A nanobody against a NifU C-terminal domain protein

The surface this nanobody covers is a largely hydrophobic patch of helices and a connecting loop, bordered by acidic side chains. It belongs to the NIF system FeS cluster assembly NifU C-terminal domain-containing protein from Actinomycetes. All structures and outcomes here are computed, and none has been checked by experiment.

The target sequence, possibly one domain of the protein, is: MSELVDSATVDAALLQFTEMMATDGYVLSWSLSGEAAVVVRIDATADACADCLVPKPVIEAIMASALESTPYSLDHVVLPAGGH

The starting nanobody is: QVQLVESGGGLVQAGGSLRLSCAASGFTFGRLYVHWYRQAPGKEREWVAAIYARYGFTHYADSVKGRFTISRDNAKNTVYLQMNSLKPEDTAVYYCNVEEYYSLDDADDYWGQGTQVTVSS

In silico complex, binder last:
Amino acid sequence: MSELVDSATVDAALLQFTEMMATDGYVLSWSLSGEAAVVVRIDATADACADCLVPKPVIEAIMASALESTPYSLDHVVLPAGGH
Amino acid sequence: QVQLVESGGGLVQAGGSLRLSCAASGFTFGRLYVHWYRQAPGKEREWVAAIYARYGFTHYADSVKGRFTISRDNAKNTVYLQMNSLKPEDTAVYYCNVEEYYSLDDADDYWGQGTQVTVSS
């Protein structure tokens, strides 16, 4: 594991947003898309509040800002295509 | 009808504090992505801070982190900028900018009149 940044650091940076979106039925996950870029994925559960989803430009701005305390940056956000 | 009203600007000594308000009436407040910008004489307008009103998520420019706090009061449809530890370089006209989202990708954009903040040394 990296002493500079690890998955726990990214998880902690995104935790507040992850928890708030979960109350509206959305599941947040992330992966690396290279050495220093994070892709954030948001998936809808069957019970998701469709009108509650944060607009994409807002999500991307907030996620990018949340990652500024880490060596990683936001690549992009993938919004739900539909629940399964 | 929509209306943005900024207030709270003034003259303050370095190290002092001010709280700016942006009252946003006539909007669907939970869909607002609210920004503060500032513009000093002879400079380009600079983004300062933003809040998404539904969840209260905030973010800040590096130049103000730790000194400024953006917040909202959903019951009053108002966004605040608490400015502490003010420096002469914070002197500017501060503008409230509201993006009201009507879809996941698109918003209408609104600007307040601006409020002057002057920090003397």

Numbering runs sequentially along each chain, without an antibody scheme. Each trial makes substitutions in the working design, the best binder so far, and is compared with it. CDR1, CDR2 and CDR3 are the binder's recognition loops.

Trial 1, Tyr33Asn, is predicted to be severely damaging. This CDR1 tyrosine rests on target Val58, and with asparagine no reliable binding arrangement emerges. A short polar side chain probably cannot cover the valine as the ring does.

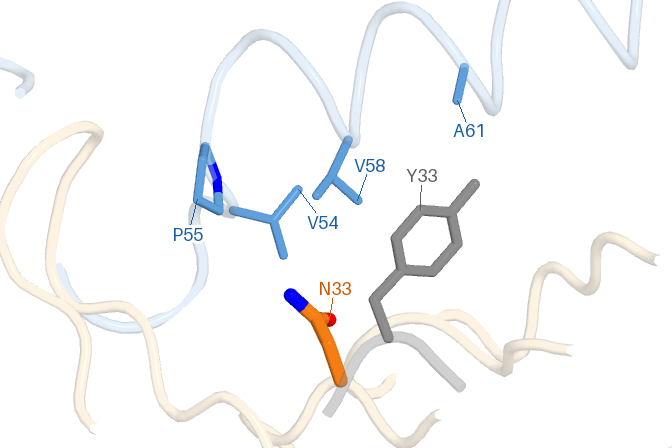
Tyr33Asn, with the old side chain gray, the new one orange, and target residues including Val58 blue. Dashes in these pictures mark polar contacts in a single prediction; only those that persist from model to model count as bonds in the text.

Trial 2, Tyr52Val+Tyr55Arg+Phe57Gln, is predicted to destabilize the complex greatly. These CDR2 rings cover hydrophobic target residues including Phe17, Met20, Val54 and Val58. The variant cannot be placed with confidence, plausibly because so much aromatic surface disappears.

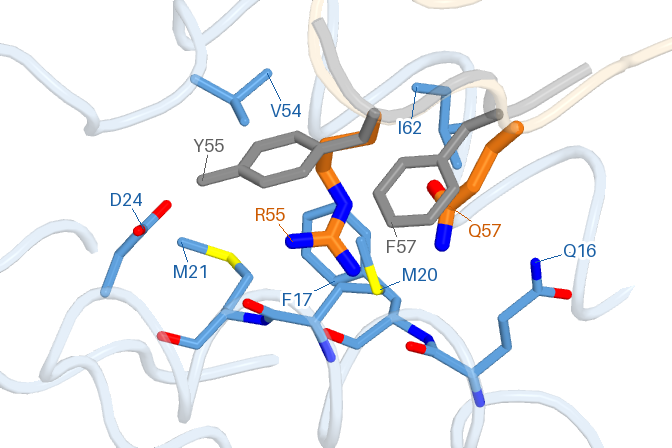
Tyr55Arg+Phe57Gln overlaid on the earlier pose, near target Phe17, Met20 and Asp24.

In trial 3, Tyr33Lys+Tyr55Ile is predicted to be highly damaging. The original tyrosines touch target Val58 and hydrogen-bond to target Asp24, respectively. The variant's position is uncertain, and either substitution could be responsible.

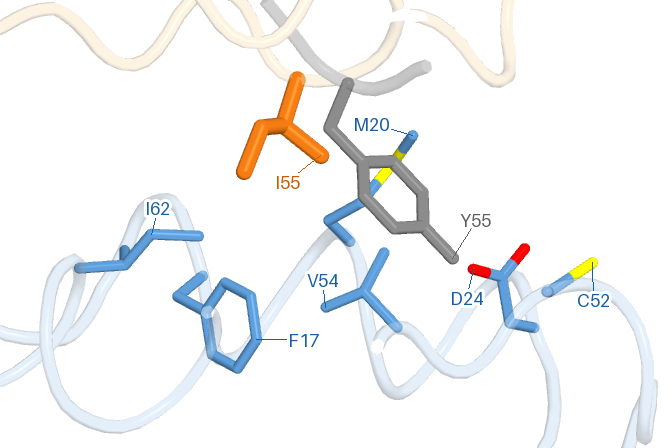
Tyr55Ile beside target Met20, Asp24 and Val54.

Trial 4 makes Arg54Glu+Phe57Ser, which is predicted to destabilize the complex sharply. Binder Arg54 forms a salt bridge with target Asp24, which glutamate might repel, while serine lacks the ring that covers target Phe17, Met20 and Ile62. No dependable model results to distinguish these explanations.

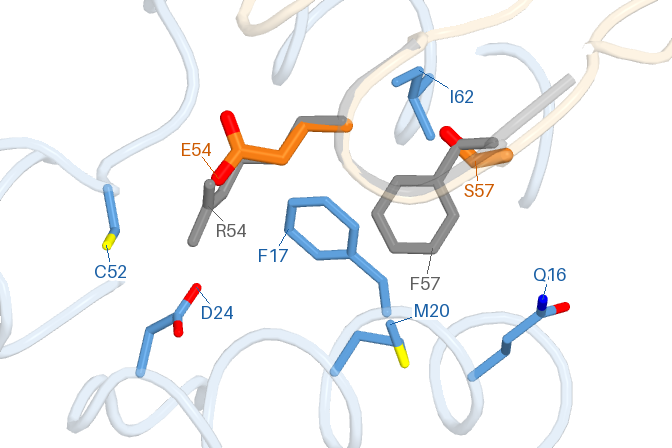
Arg54Glu+Phe57Ser overlaid on the earlier pose, near target Phe17 and Asp24.

Trial 5, Tyr52His, is predicted to be very damaging. The tyrosine lies against target Val54, Pro55 and Val58, whereas histidine leaves the binding geometry unresolved. A ring alone is apparently not enough here.

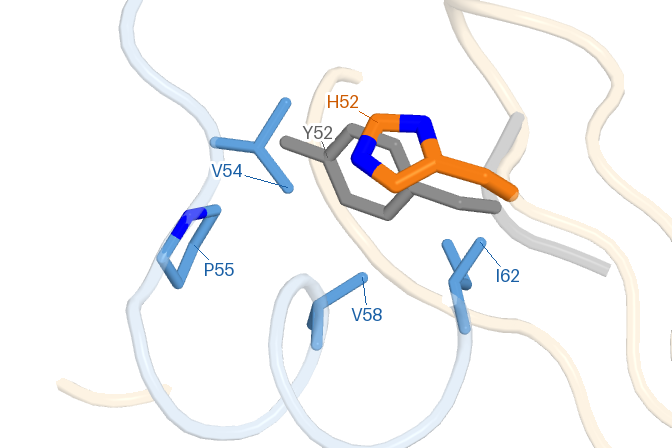
Tyr52His overlaid on the earlier pose, near target Val54, Pro55 and Val58.

In trial 6, Asp105Tyr+Asp106Glu is predicted to stabilize the complex. In CDR3, Asp105 only grazes target Lys56 and Pro57, but tyrosine settles against Lys56, whose long hydrocarbon stem suits a ring. Binder position 106 makes no lasting contact either way, so the tyrosine is the likelier contributor, though it is not tested alone. Both substitutions enter the working design.

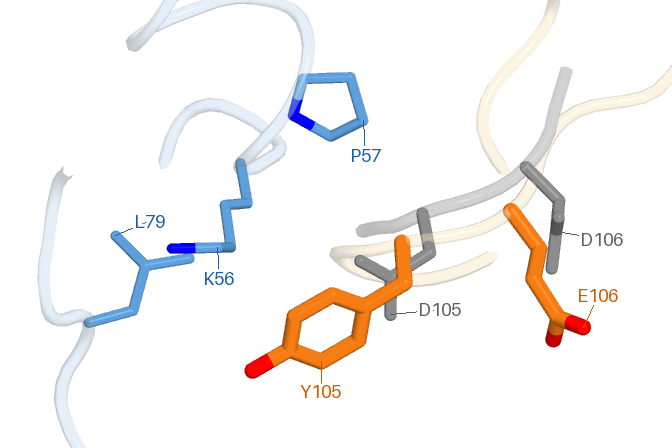
Asp105Tyr+Asp106Glu with target Lys56, Pro57 and Leu79.

Trial 7, Arg31His+Tyr33Ile+Tyr55Ser, is predicted to be severely damaging. Binder Arg31 merely brushes target Asp51 and Leu53, so losing the tyrosines over target Val58 and Met20 seems the greater cost. Without a credible placement, that remains an inference.

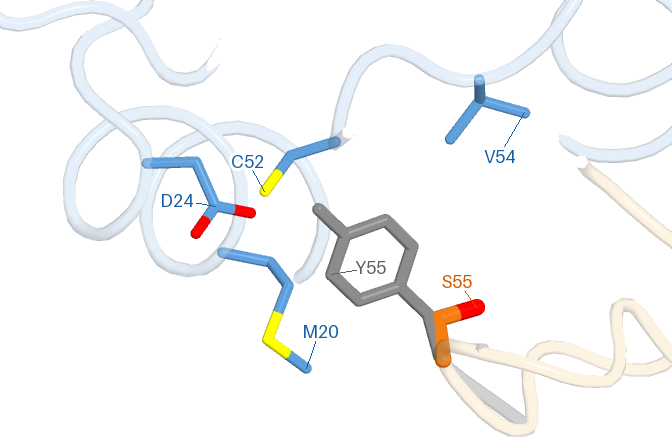
Tyr55Ser overlaid on the earlier pose, near target Met20 and Asp24.

Trial 8 combines Tyr52Gly+Tyr101His+Leu104Val and is predicted to destabilize the complex greatly. Both tyrosines meet target Pro55 and Val58. Binder Leu104 now touches target Leu53 and Leu79 and shares a backbone hydrogen bond with target Lys56. Shrinking these side chains together may leave too little packing, and no convincing complex is found.

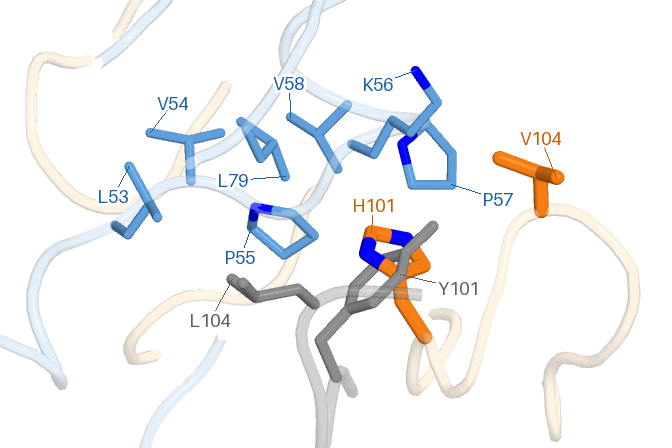
Tyr101His+Leu104Val overlaid on the earlier pose, near target Leu53, Pro55 and Pro57.

In trial 9, Phe57Tyr is predicted to be damaging. Either ring contacts target Phe17, Met20 and Ile62, so the contacts do not explain the loss. Perhaps the added hydroxyl is poorly accommodated among nonpolar neighbors.

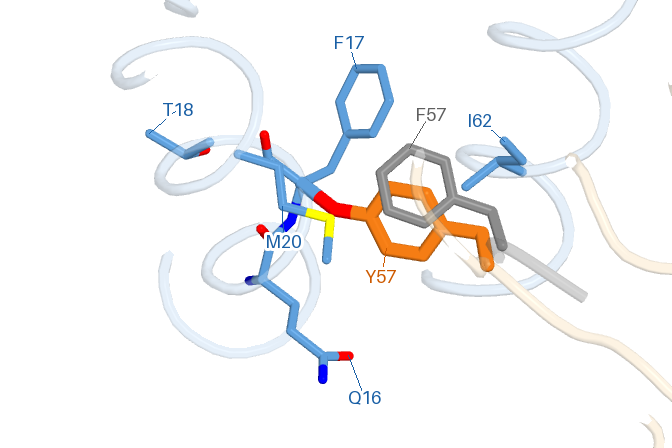
Phe57Tyr beside target Phe17, Met20 and Ile62.

Trial 10, Tyr101Thr, is predicted to be highly damaging. This CDR3 tyrosine spans target Pro55, Pro57 and Val58, and the variant has no trustworthy placement. Aromatic faces stack well on proline, an interaction threonine probably cannot replace.

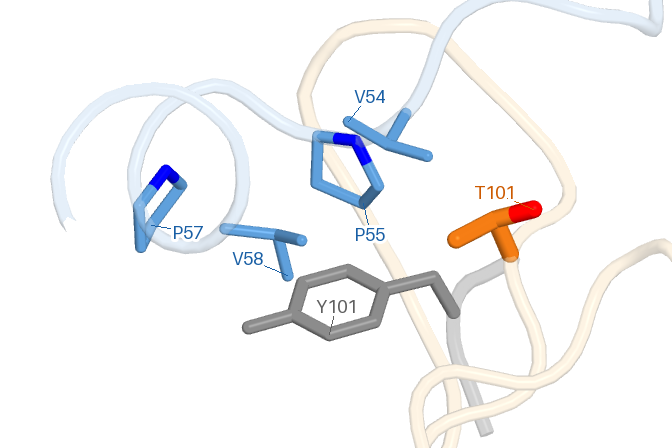
Tyr101Thr beside target Pro55, Pro57 and Val58.

Trial 11 makes Tyr55Val, which is predicted to be tolerated, with essentially no change. Valine keeps contact with target Met20 but gives up packing against Asp24 and Val54 and hydrogen bonds to Asp24 and the Cys52 backbone. Those interactions may be dispensable, or offset as binder Tyr105 reaches target Leu79. The working design keeps Tyr55.

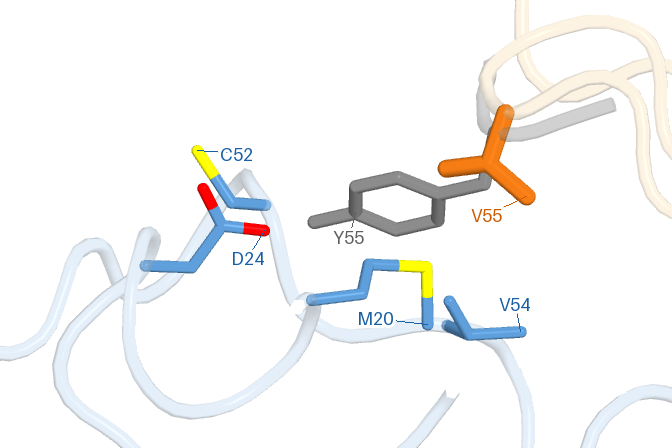
Tyr55Val beside target Met20, Asp24 and Cys52.

In trial 12, Phe57Trp is predicted to be advantageous. Tryptophan retains the contacts with target Phe17, Met20 and Ile62 and extends to target Met21, Val54 and Ile59. Its larger ring system likely fills this hydrophobic region better, adding packing surface where tyrosine adds only a hydroxyl. Trp57 is carried forward.

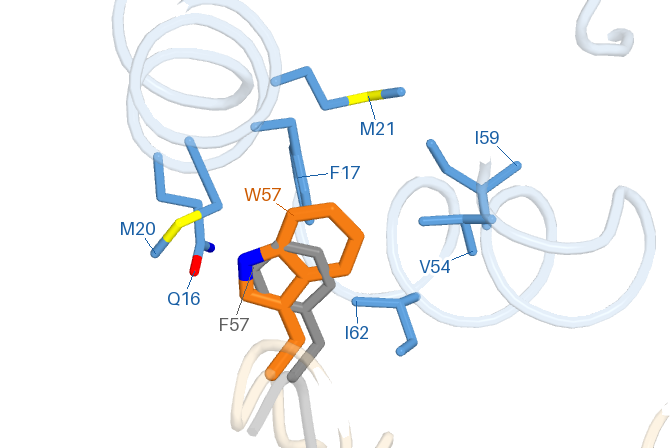
Phe57Trp among target Phe17, Met20, Met21, Ile59 and Ile62.

Trial 13, Thr28Ile+Arg31Lys, is predicted to be neutral. Neither original CDR1 residue holds a steady contact at this stage. Isoleucine adds none, while lysine hydrogen-bonds to the backbone of target Asp51 with no evident net benefit. The working design is unchanged.

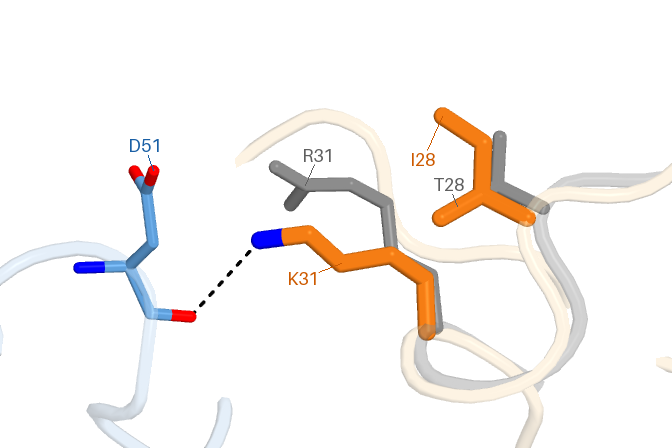
Thr28Ile+Arg31Lys with target Asp51.

Trial 14 combines Gly30Asp+Arg31Lys+His59Ile and is predicted to stabilize the complex. Binder position 30 stays out of steady contact, while Lys31 now forms both a backbone hydrogen bond and a salt bridge with target Asp51. Binder Ile59 exchanges target Ala61 for Ile62, a plausible hydrophobic match, and still touches target Ser65.

Elsewhere, binder Asp62 no longer sits near the like charge of target Glu68, binder Tyr55 loses its bond to target Cys52, and binder Trp57 leaves target Val54. No single substitution can take the credit, and all three join the working design.

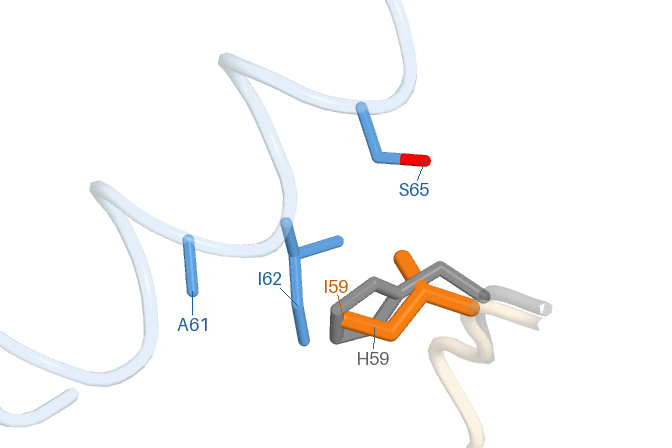
His59Ile beside target Ala61, Ile62 and Ser65.

In trial 15, Trp57Glu+Ile59Leu+Leu104Ile is predicted to be severely damaging. The original residues all pack against the target, and the variant cannot be positioned reliably. A charge facing target Phe17 and Met20 is the natural suspect, although the subtler shape changes may also matter.

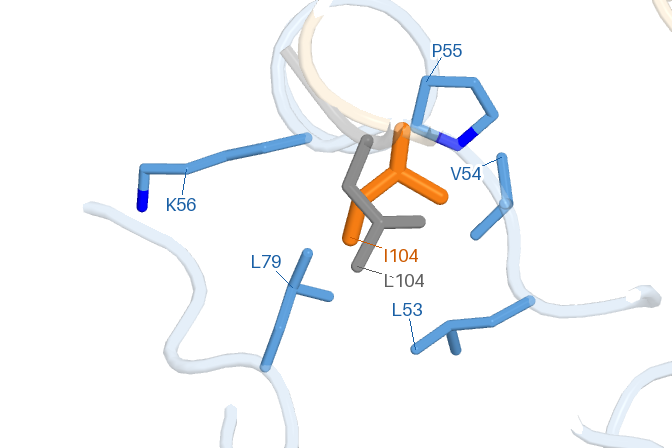
Leu104Ile overlaid on the earlier pose, near target Leu53, Lys56 and Leu79.

Trial 16, Tyr33Glu, is predicted to destabilize the complex sharply. The tyrosine now covers target Val58 and Ile62, whereas glutamate reaches only Val58, and binder Trp57 loses target Ile59. As with asparagine, a smaller polar group seems ill suited to this nonpolar surface.

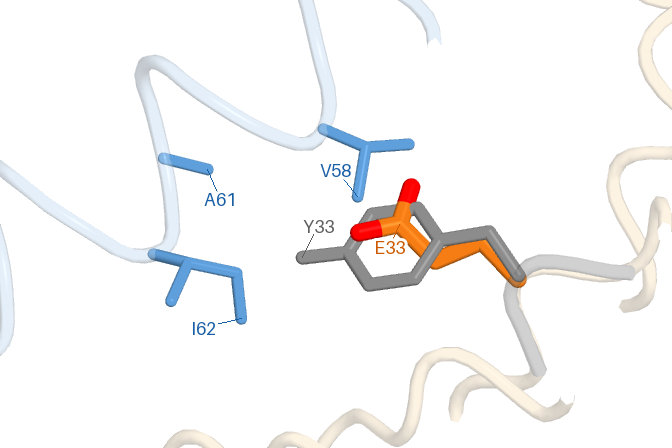
Tyr33Glu beside target Val58, Ala61 and Ile62.

Trial 17 makes Tyr52Phe+Arg54Thr+Tyr55Trp, which is predicted to be very damaging. Phenylalanine preserves the old contacts, and tryptophan still meets target Met20 and hydrogen-bonds to Asp24. Threonine, however, loses the salt bridge to target Asp24 and the contact with Cys52. Binder Lys31 gains other contacts but loses its bridge to target Asp51, and binder Asp62 again approaches target Glu68. Poorer charge pairing may explain the result, but the substitutions are not separated.

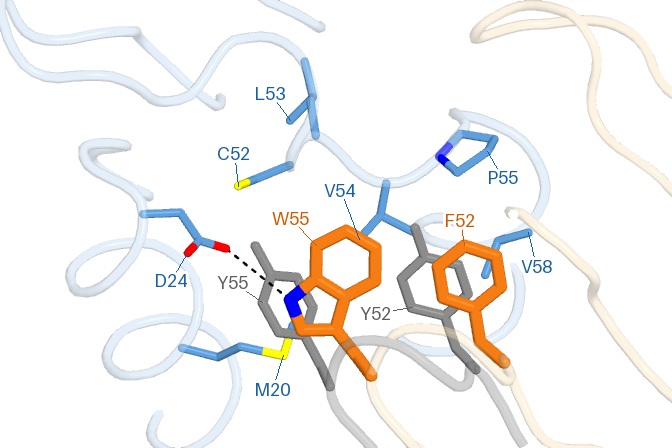
Tyr52Phe+Tyr55Trp beside target Met20, Asp24, Val54 and Pro55.

In trial 18, Tyr52Asp is predicted to be damaging. Aspartate keeps target Val58 but loses Val54 and Pro55, suggesting that it covers too little of the loop. Despite some new packing elsewhere, binder Lys31 also loses its salt bridge, and binder Trp57 its contact with target Ile59.

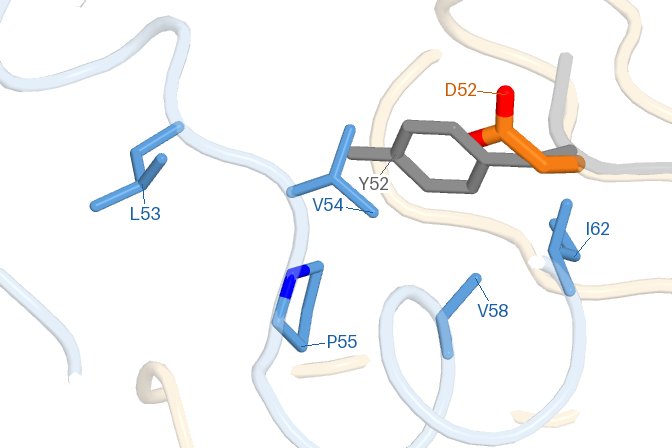
Tyr52Asp beside target Val54, Pro55 and Val58.

Trial 19, Tyr52Phe, is predicted to destabilize the complex. The ring still lies on target Val54, Pro55 and Val58, and binder Tyr55 and Trp57 even gain contact with Val54. The contacts leave the preference for tyrosine unexplained, and the working design retains it.

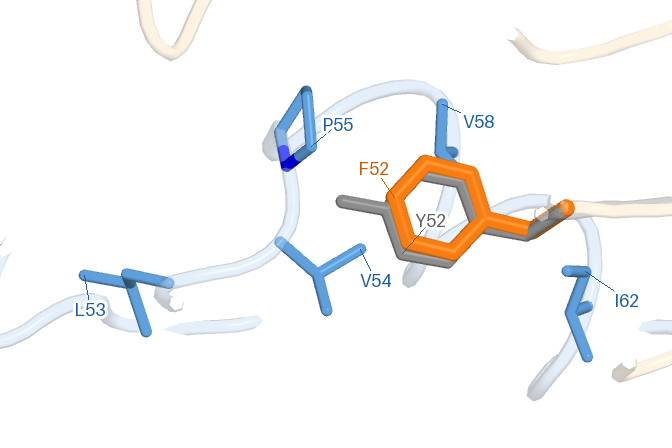
Tyr52Phe beside target Val54, Pro55 and Val58.

The best design overall comes from trial 14 and carries Gly30Asp+Arg31Lys+Phe57Trp+His59Ile+Asp105Tyr+Asp106Glu. Together these are predicted to be highly advantageous relative to the start. The confidently modelled interface also includes a salt bridge from binder framework residue Lys65 to target Glu68.

The final sequence is: QVQLVESGGGLVQAGGSLRLSCAASGFTFDKLYVHWYRQAPGKEREWVAAIYARYGWTIYADSVKGRFTISRDNAKNTVYLQMNSLKPEDTAVYYCNVEEYYSLYEADDYWGQGTQVTVSS

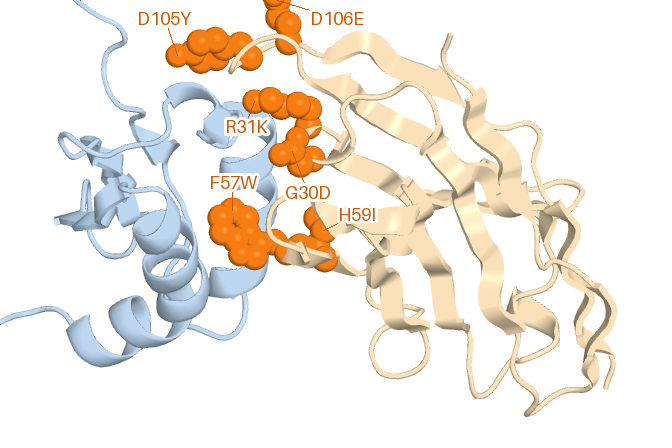
The whole final complex, with the target pale blue, the binder pale orange, and side chains that differ from the start as orange spheres.

The predictions favor a binder that lays aromatic side chains across this target's hydrophobic patch. Binder Tyr33, Tyr52 and Tyr101 surround target Val58 and the nearby prolines, and every replacement tried at these positions fares worse. Binder position 57 does best with tryptophan against target Phe17, Met20 and Met21, while position 55 can accept valine.

With less certainty, because they change only in combination, the predictions favor binder Lys31 and Arg54 opposite target Asp51 and Asp24, and binder Ile59, Leu104 and Tyr105 for further packing. They argue against small or charged replacements for the central rings, against giving up the salt bridges, and against assuming that tyrosine and phenylalanine are interchangeable.